The target is a bacterial MmcQ/YjbR family DNA-binding protein.

Target sequence: MVTRSDVLRYAEENYKTISEHLWDKFPSYEVLRHKHNKKWYAIIMNVPKNKVGLEGDEVIDILDIKCEPEMVAPLSSREGFSRAYHMNKEHWLTVILDGTVSDEEIYSLIDTSYEMTK

Starting minibinder sequence: QQEEKEEKLILAIMDIFMAAWISDNEDEDEILSESSMRSVYSDFVEDMVEIEGVPRERARRLFRKYMKKYREKRRKERNQ

Predicted starting complex, target first:
Amino acid sequence: MVTRSDVLRYAEENYKTISEHLWDKFPSYEVLRHKHNKKWYAIIMNVPKNKVGLEGDEVIDILDIKCEPEMVAPLSSREGFSRAYHMNKEHWLTVILDGTVSDEEIYSLIDTSYEMTK
Amino acid sequence: QQEEKEEKLILAIMDIFMAAWISDNEDEDEILSESSMRSVYSDFVEDMVEIEGVPRERARRLFRKYMKKYREKRRKERNQ
């Protein structure tokens, strides 16, 4: 199971990214972006399950990543994914960090987002 | 009161949409044109209606309010 901490560690170890907190209103939201062009390649947020198509009020972590437009629809229909939460819905995708999506797939999605925004 | 607190939260969500949109684009002046902002408008209104339970006309009004303030803020910054 990939957690918020695992994502942050992966980004630091592999891309030397230190996350940024951009909004006082959302102090736990963390942005991962390139140093050279400042483009975002991932955002970590905490949201109630019912805001990402799940049942209940439990707050969970989600990961938004940039995705090839042609892959957004098929991936967003899979369990563990959602249409991008509070992001552009043509180019971004939400991954729910609850263990449903495999470790390998999550890291592959991060890598693809990083390469697309380079 | 309660409506004002809710409005401030909704406008803070709009900050996320705008920051993300700016991150995806290189020419900020071009992205603020009416035609370029259709995508941001559509995505914001969708989330306000479907996720946050905000009436569509209220979401539209809040988008316009945010953009008015944003353009005004940018104009002041450019005059520096």

Every structure and outcome that follows was computed, and none was measured in the laboratory.

## Trial 1: Asp24 and Asp43

D24N + D43E was predicted to be very harmful. In the binder's first helix, Asp24 had formed a salt bridge with target Lys66 and a hydrogen bond to target Trp92; neutral asparagine only grazed them. In the third helix, the longer Glu43 kept a hydrogen bond to target Asn88 but lost Lys89 and came near the like-charged Glu90. Either swap could have been costly.

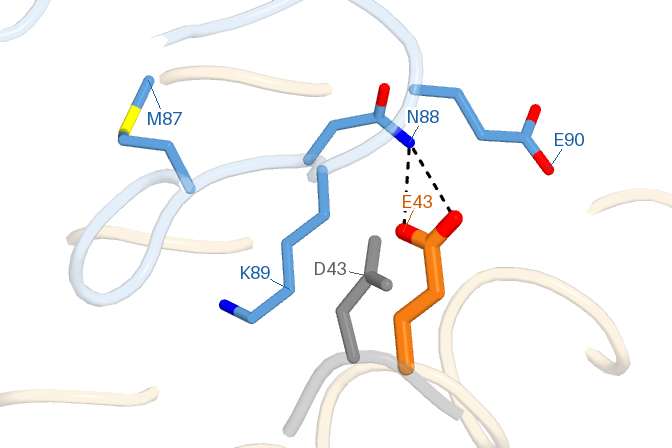
D43E near target Asn88, Lys89 and Glu90, with the old side chain gray, the new one orange and target residues blue. Only one of the repeated predictions is pictured each time, with dashes for its possible hydrogen bonds; the text counts only contacts that most of the models share.

## Trial 2: Ile13, Asp47 and Tyr70

I13T + D47E + Y70F underperformed the starting design in silico. Binder Thr13 still touched target His86, though with less nonpolar surface than isoleucine offered. Glu47 preserved the aspartate's bonds to target His86 and Lys89 and also reached Tyr85, while position 70 stayed off the interface. Binder Ser39 lost its hydrogen bond to target Asn88, but the contacts identified no clear culprit.

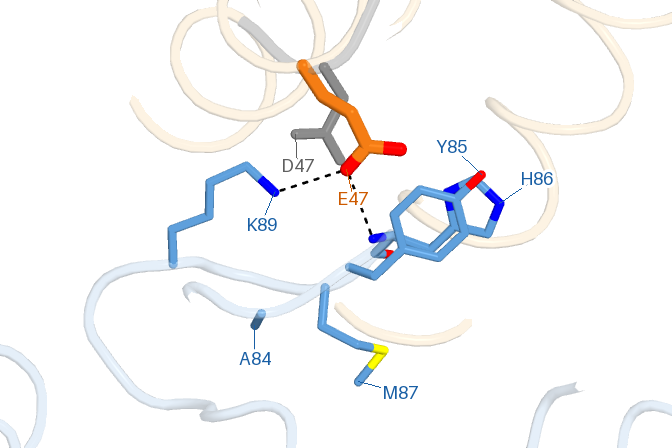
D47E with target Tyr85, His86 and Lys89.

## Trial 3: Ile16 and Val40

I16V + V40L was expected to enhance affinity, and this design became the parent sequence. Valine, one carbon smaller than isoleucine, rested against the same target aromatics: Trp23, Phe26 and Tyr29. Binder position 40 made no lasting contact with the target either way. Elsewhere, binder Glu26 gained contact with target Lys39, and Glu52 with target His86. The binder may have settled more comfortably, but neither swap was tested alone.

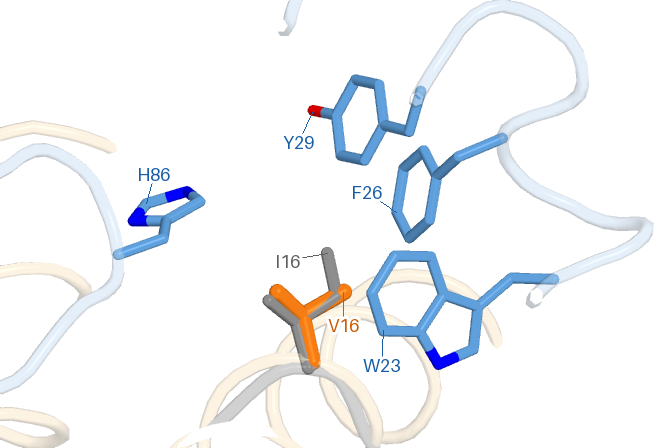
I16V among target Trp23, Phe26, Tyr29 and His86.

## Trial 4: Leu9, Phe17 and Glu46

L9F + F17Y + E46D was predicted to be harmful. Binder Phe9 lay against target Phe26 as leucine had, and Tyr17 kept target His86 and Met87 while adding a hydrogen bond to Lys89. The visible loss was at binder position 46, where glutamate had made a salt bridge with target Arg83. Aspartate, one methylene shorter, apparently could not reach.

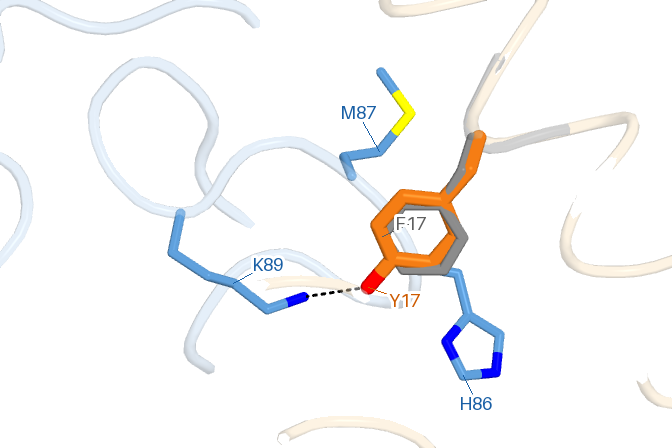
F17Y beside target His86, Met87 and Lys89.

## Trial 5: Ala19, Glu46 and Glu52

A19L + E46D + E52M fell far short of the parent sequence in silico. The binder shifted on the target: position 19 left target Trp23 and Trp40, Asp46 paired with target Lys51 instead of Arg83, and Met52 ended up against target Lys25. Uncharged methionine could not sustain Glu52's salt bridge to Lys51. Disturbing two charge pairs on the third helix may have let the binder slip.

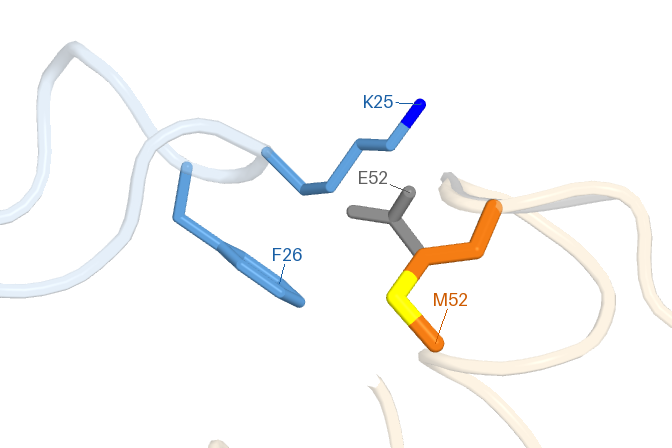
E52M near target Lys25 and Phe26, with the old binder laid onto the new pose.

## Trial 6: Ala19, Ala20 and Asp47

A19L + A20G + D47E was predicted to be helpful, and all three swaps entered the parent sequence. This time binder Leu19 lay against target Trp23 and Trp40, offering their rings more nonpolar surface than alanine had. Gly20 gave up most of alanine's contact with target Trp40 and Met87, perhaps letting the helix sit closer. Glu47 again added target Tyr85, and binder Asp15 gained a hydrogen bond to target Trp23, although Ser39 and Asp43 lost theirs to target Asn88.

A19L and D47E had each appeared in a losing design, so a group's result was a poor guide to its individual swaps.

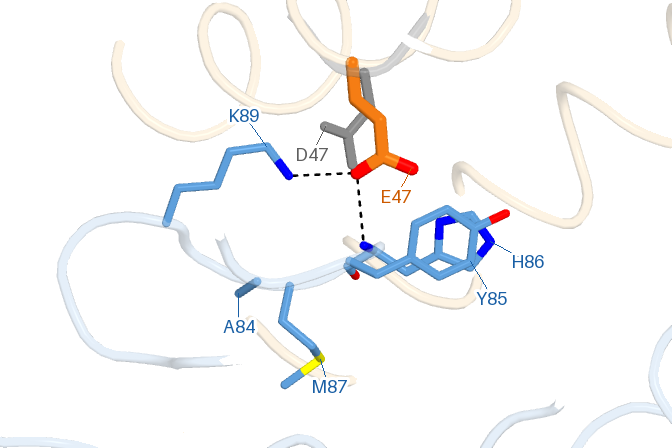
D47E alongside target Tyr85, His86 and Lys89.

## Trial 7: Lys8, Pro55 and Arg75

K8A + P55D + R75E was predicted to be harmless but brought no gain, so the parent sequence stayed. Binder position 8 only brushed target Lys25 before and after. Position 55, in a loop, and position 75, in the fourth helix, were outside the interface, which probably explains why even a charge reversal mattered little.

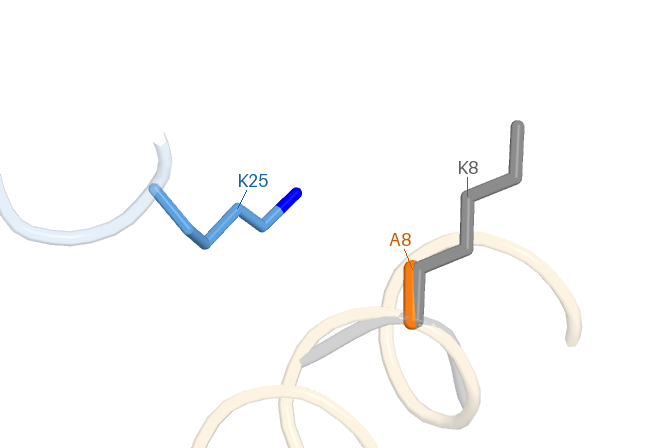
K8A near target Lys25.

## Trial 8: Leu32 and Arg61

L32F + R61K performed about as well as the parent sequence in silico and was not kept. These positions, in the binder's second and fourth helices, did not engage the target with either side chain. The swaps also preserved their chemistry, one nonpolar and the other positive.

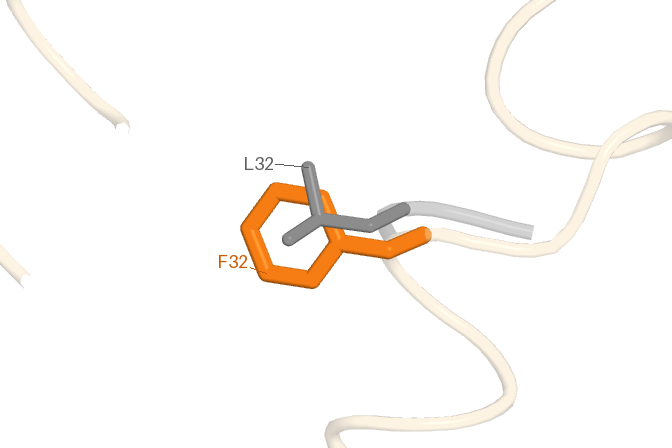
L32F, with no target residue close enough to be drawn.

## Trial 9: Asp15 and Glu46

D15P + E46K was expected to reduce affinity sharply. Binder Pro15 made a backbone hydrogen bond to target Trp23 but lost the aspartate's packing there. Proline tends to distort helices, and binder Leu9, Ala12 and Phe17 each lost a contact. Meanwhile, Lys46 replaced the salt bridge to target Arg83 with two neighboring positive charges. Both swaps were plausible causes.

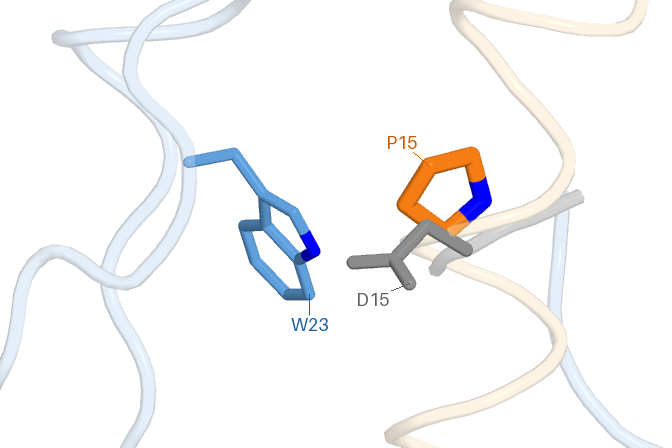
D15P next to target Trp23.

## Trial 10: Phe17 and Glu52

F17G + E52D was predicted to be strongly harmful. Glycine removed the binder ring that had covered target His86 and Met87, probably leaving a gap and making the helix more flexible. Binder Asp52 retained the salt bridge to target Lys51, but the shorter side chain lost its packing against that lysine and its hydrogen bond to target Tyr85.

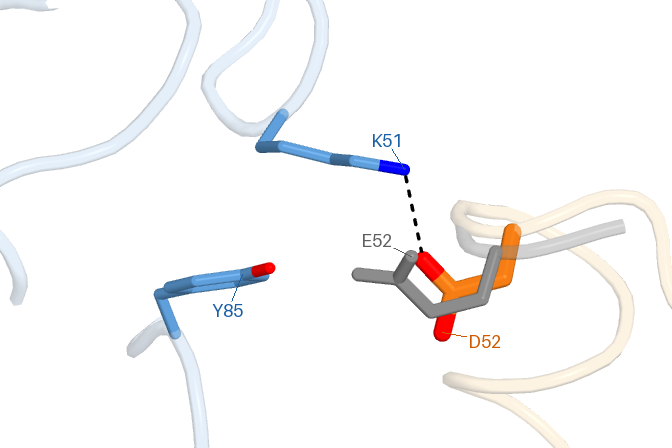
E52D with target Lys51 and Tyr85.

## Trial 11: Phe17 and Leu19

In silico, F17V + L19M underperformed the parent sequence. Binder Val17 still touched target His86 but no longer reached Met87. Met19 kept both target tryptophans, Trp23 and Trp40, and added Leu22. The smaller side chain at position 17 seemed the likelier cause, in line with the previous trial.

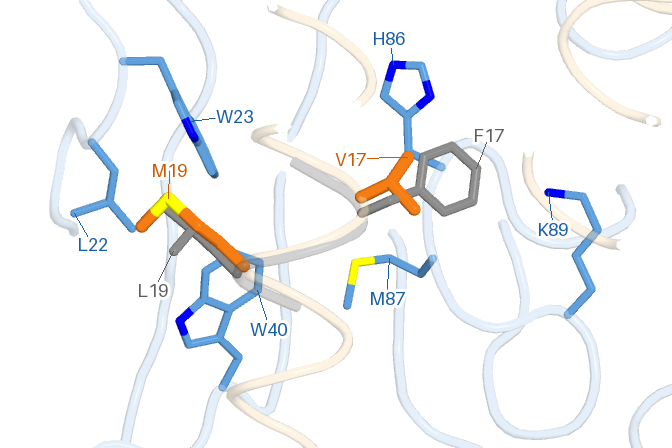
L19M and F17V with target Leu22, Trp23, Trp40, His86 and Met87.

## Trial 12: Trp21 and Asp43

W21T + D43G was expected to reduce affinity. Binder Trp21 had leaned on target Asn88, and Asp43 had touched target Lys89 and hydrogen-bonded to its backbone. Neither small replacement maintained contact, so this target loop lost support from two binder helices at once.

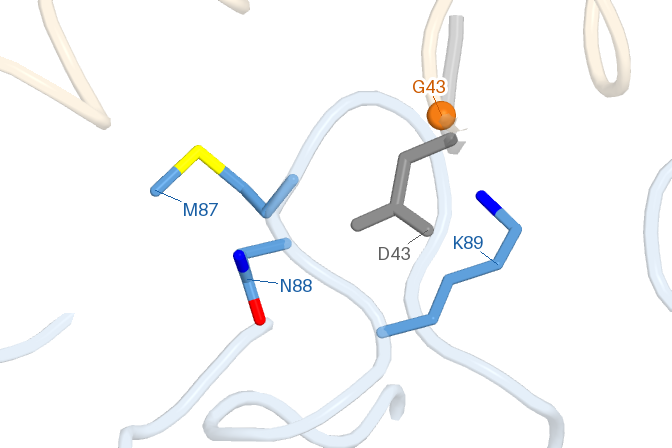
D43G near target Met87, Asn88 and Lys89.

## Trial 13: Ile13 and Glu26

I13L + E26D, though chemically conservative, was predicted to be very harmful. Binder Leu13 kept target His86 and added Phe26, but nearby binder Phe17 lost target Met87. In the loop after the first helix, Asp26 kept the salt bridge to target Lys39 without glutamate's additional packing. These modest changes did not fully explain so large a drop.

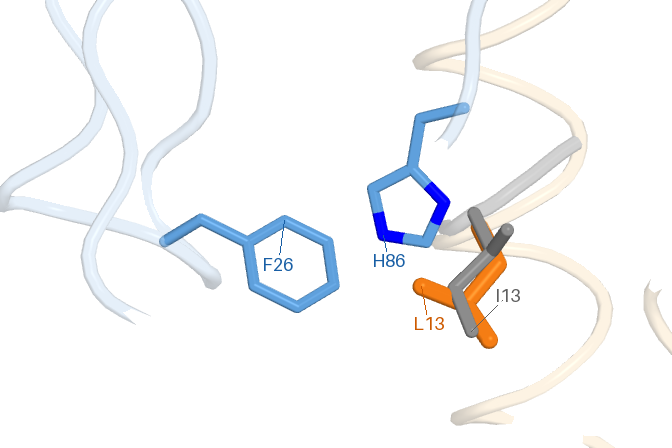
I13L with target Phe26 and His86.

## Trial 14: Phe17, Gly20 and Ile51

F17Y + G20K + I51T badly underperformed the parent sequence in silico. Binder Tyr17 retained target His86 and Met87, while Thr51 traded packing against target Lys51 for a backbone hydrogen bond. Lys20 put a long, charged side chain against target Trp40, Met87 and Trp92. It may have wedged the surfaces apart, since binder Val16, Trp21 and Asp43 each lost an interaction.

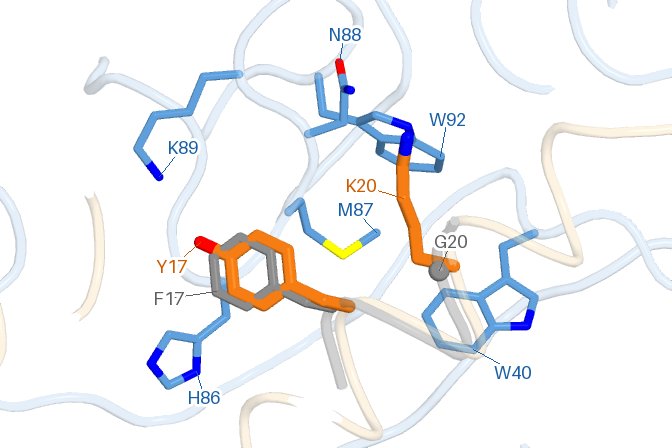
F17Y and G20K among target Trp40, His86, Met87 and Trp92.

## Trial 15: Val16 and Glu50

A reduction in affinity was expected for V16T + E50Q. Threonine resembles valine in shape but replaces a methyl with a hydroxyl. Binder Thr16 hydrogen-bonded to target Trp23 and lost target Phe26 and Tyr29, while binder Asp15 lost its hold on Trp23. Position 50 was off the interface, so polarity in the aromatic pocket was the more probable cause.

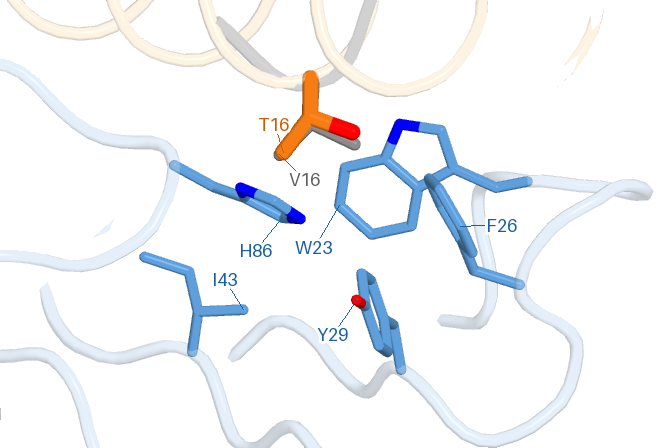
V16T among target Trp23, Phe26, Tyr29 and His86.

## Trial 16: Ala12, Val16 and Glu46

A12S + V16F + E46M was predicted to be severely harmful. Binder Ser12 largely lost alanine's contact with target Lys25 and Phe26, and Met46 gave up the salt bridge to target Arg83. Bulky Phe16 reached target Trp40, Met45 and Met87 but left Phe26, and binder Phe17 lost Met87, which suggested crowding. The wider reach did not rescue this combination.

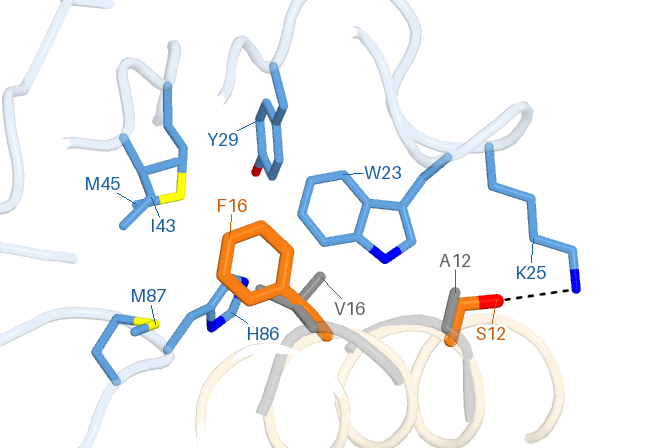
V16F and A12S with target Trp23, Lys25, Tyr29, Met45, His86 and Met87.

## The final design

The best design came from trial 6 and carried I16V + A19L + A20G + V40L + D47E. It far outperformed the starting design in silico, and its interface was predicted with confidence.

Final sequence: QQEEKEEKLILAIMDVFMLGWISDNEDEDEILSESSMRSLYSDFVEEMVEIEGVPRERARRLFRKYMKKYREKRRKERNQ

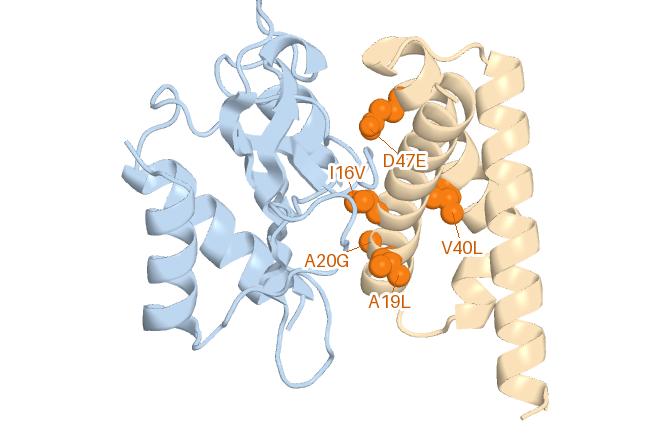
The final complex, with the target pale blue, the binder pale orange and side chains that differ from the start as orange spheres.

## What this target wants

Because swaps always came in groups, each preference is an inference. The predictions favored a closely fitted, largely nonpolar face on the binder's first helix. Leu9, Ala12, Val16 and Leu19 covered the target's aromatic patch of Trp23, Phe26, Tyr29 and Trp40. Ile13 and Phe17 met target His86, with Phe17 also reaching Met87 and Trp21 resting on Asn88. Position 16 appeared to need a compact nonpolar side chain, position 17 a phenyl ring, and position 20 a very small residue.

Around that face, the predictions favored acidic binder residues long enough to reach the target's positive charges: Asp24 for Lys66, Glu26 for Lys39, Glu46 for Arg83, Glu47 for Lys89 and Glu52 for Lys51. Binder Asp15 and Ser23 added hydrogen bonds to the target's Trp23 and the backbone of its Trp40, respectively, and Asp43 bonded to the backbone of target Lys89.

The predictions argued against shortening, neutralizing or reversing those charge partners, and every design that replaced binder Glu46 fared worse. They also disfavored proline at binder position 15, a polar or bulky residue at 16, a small one at 17, lysine at 20, and an acid at 43 long enough to approach target Glu90.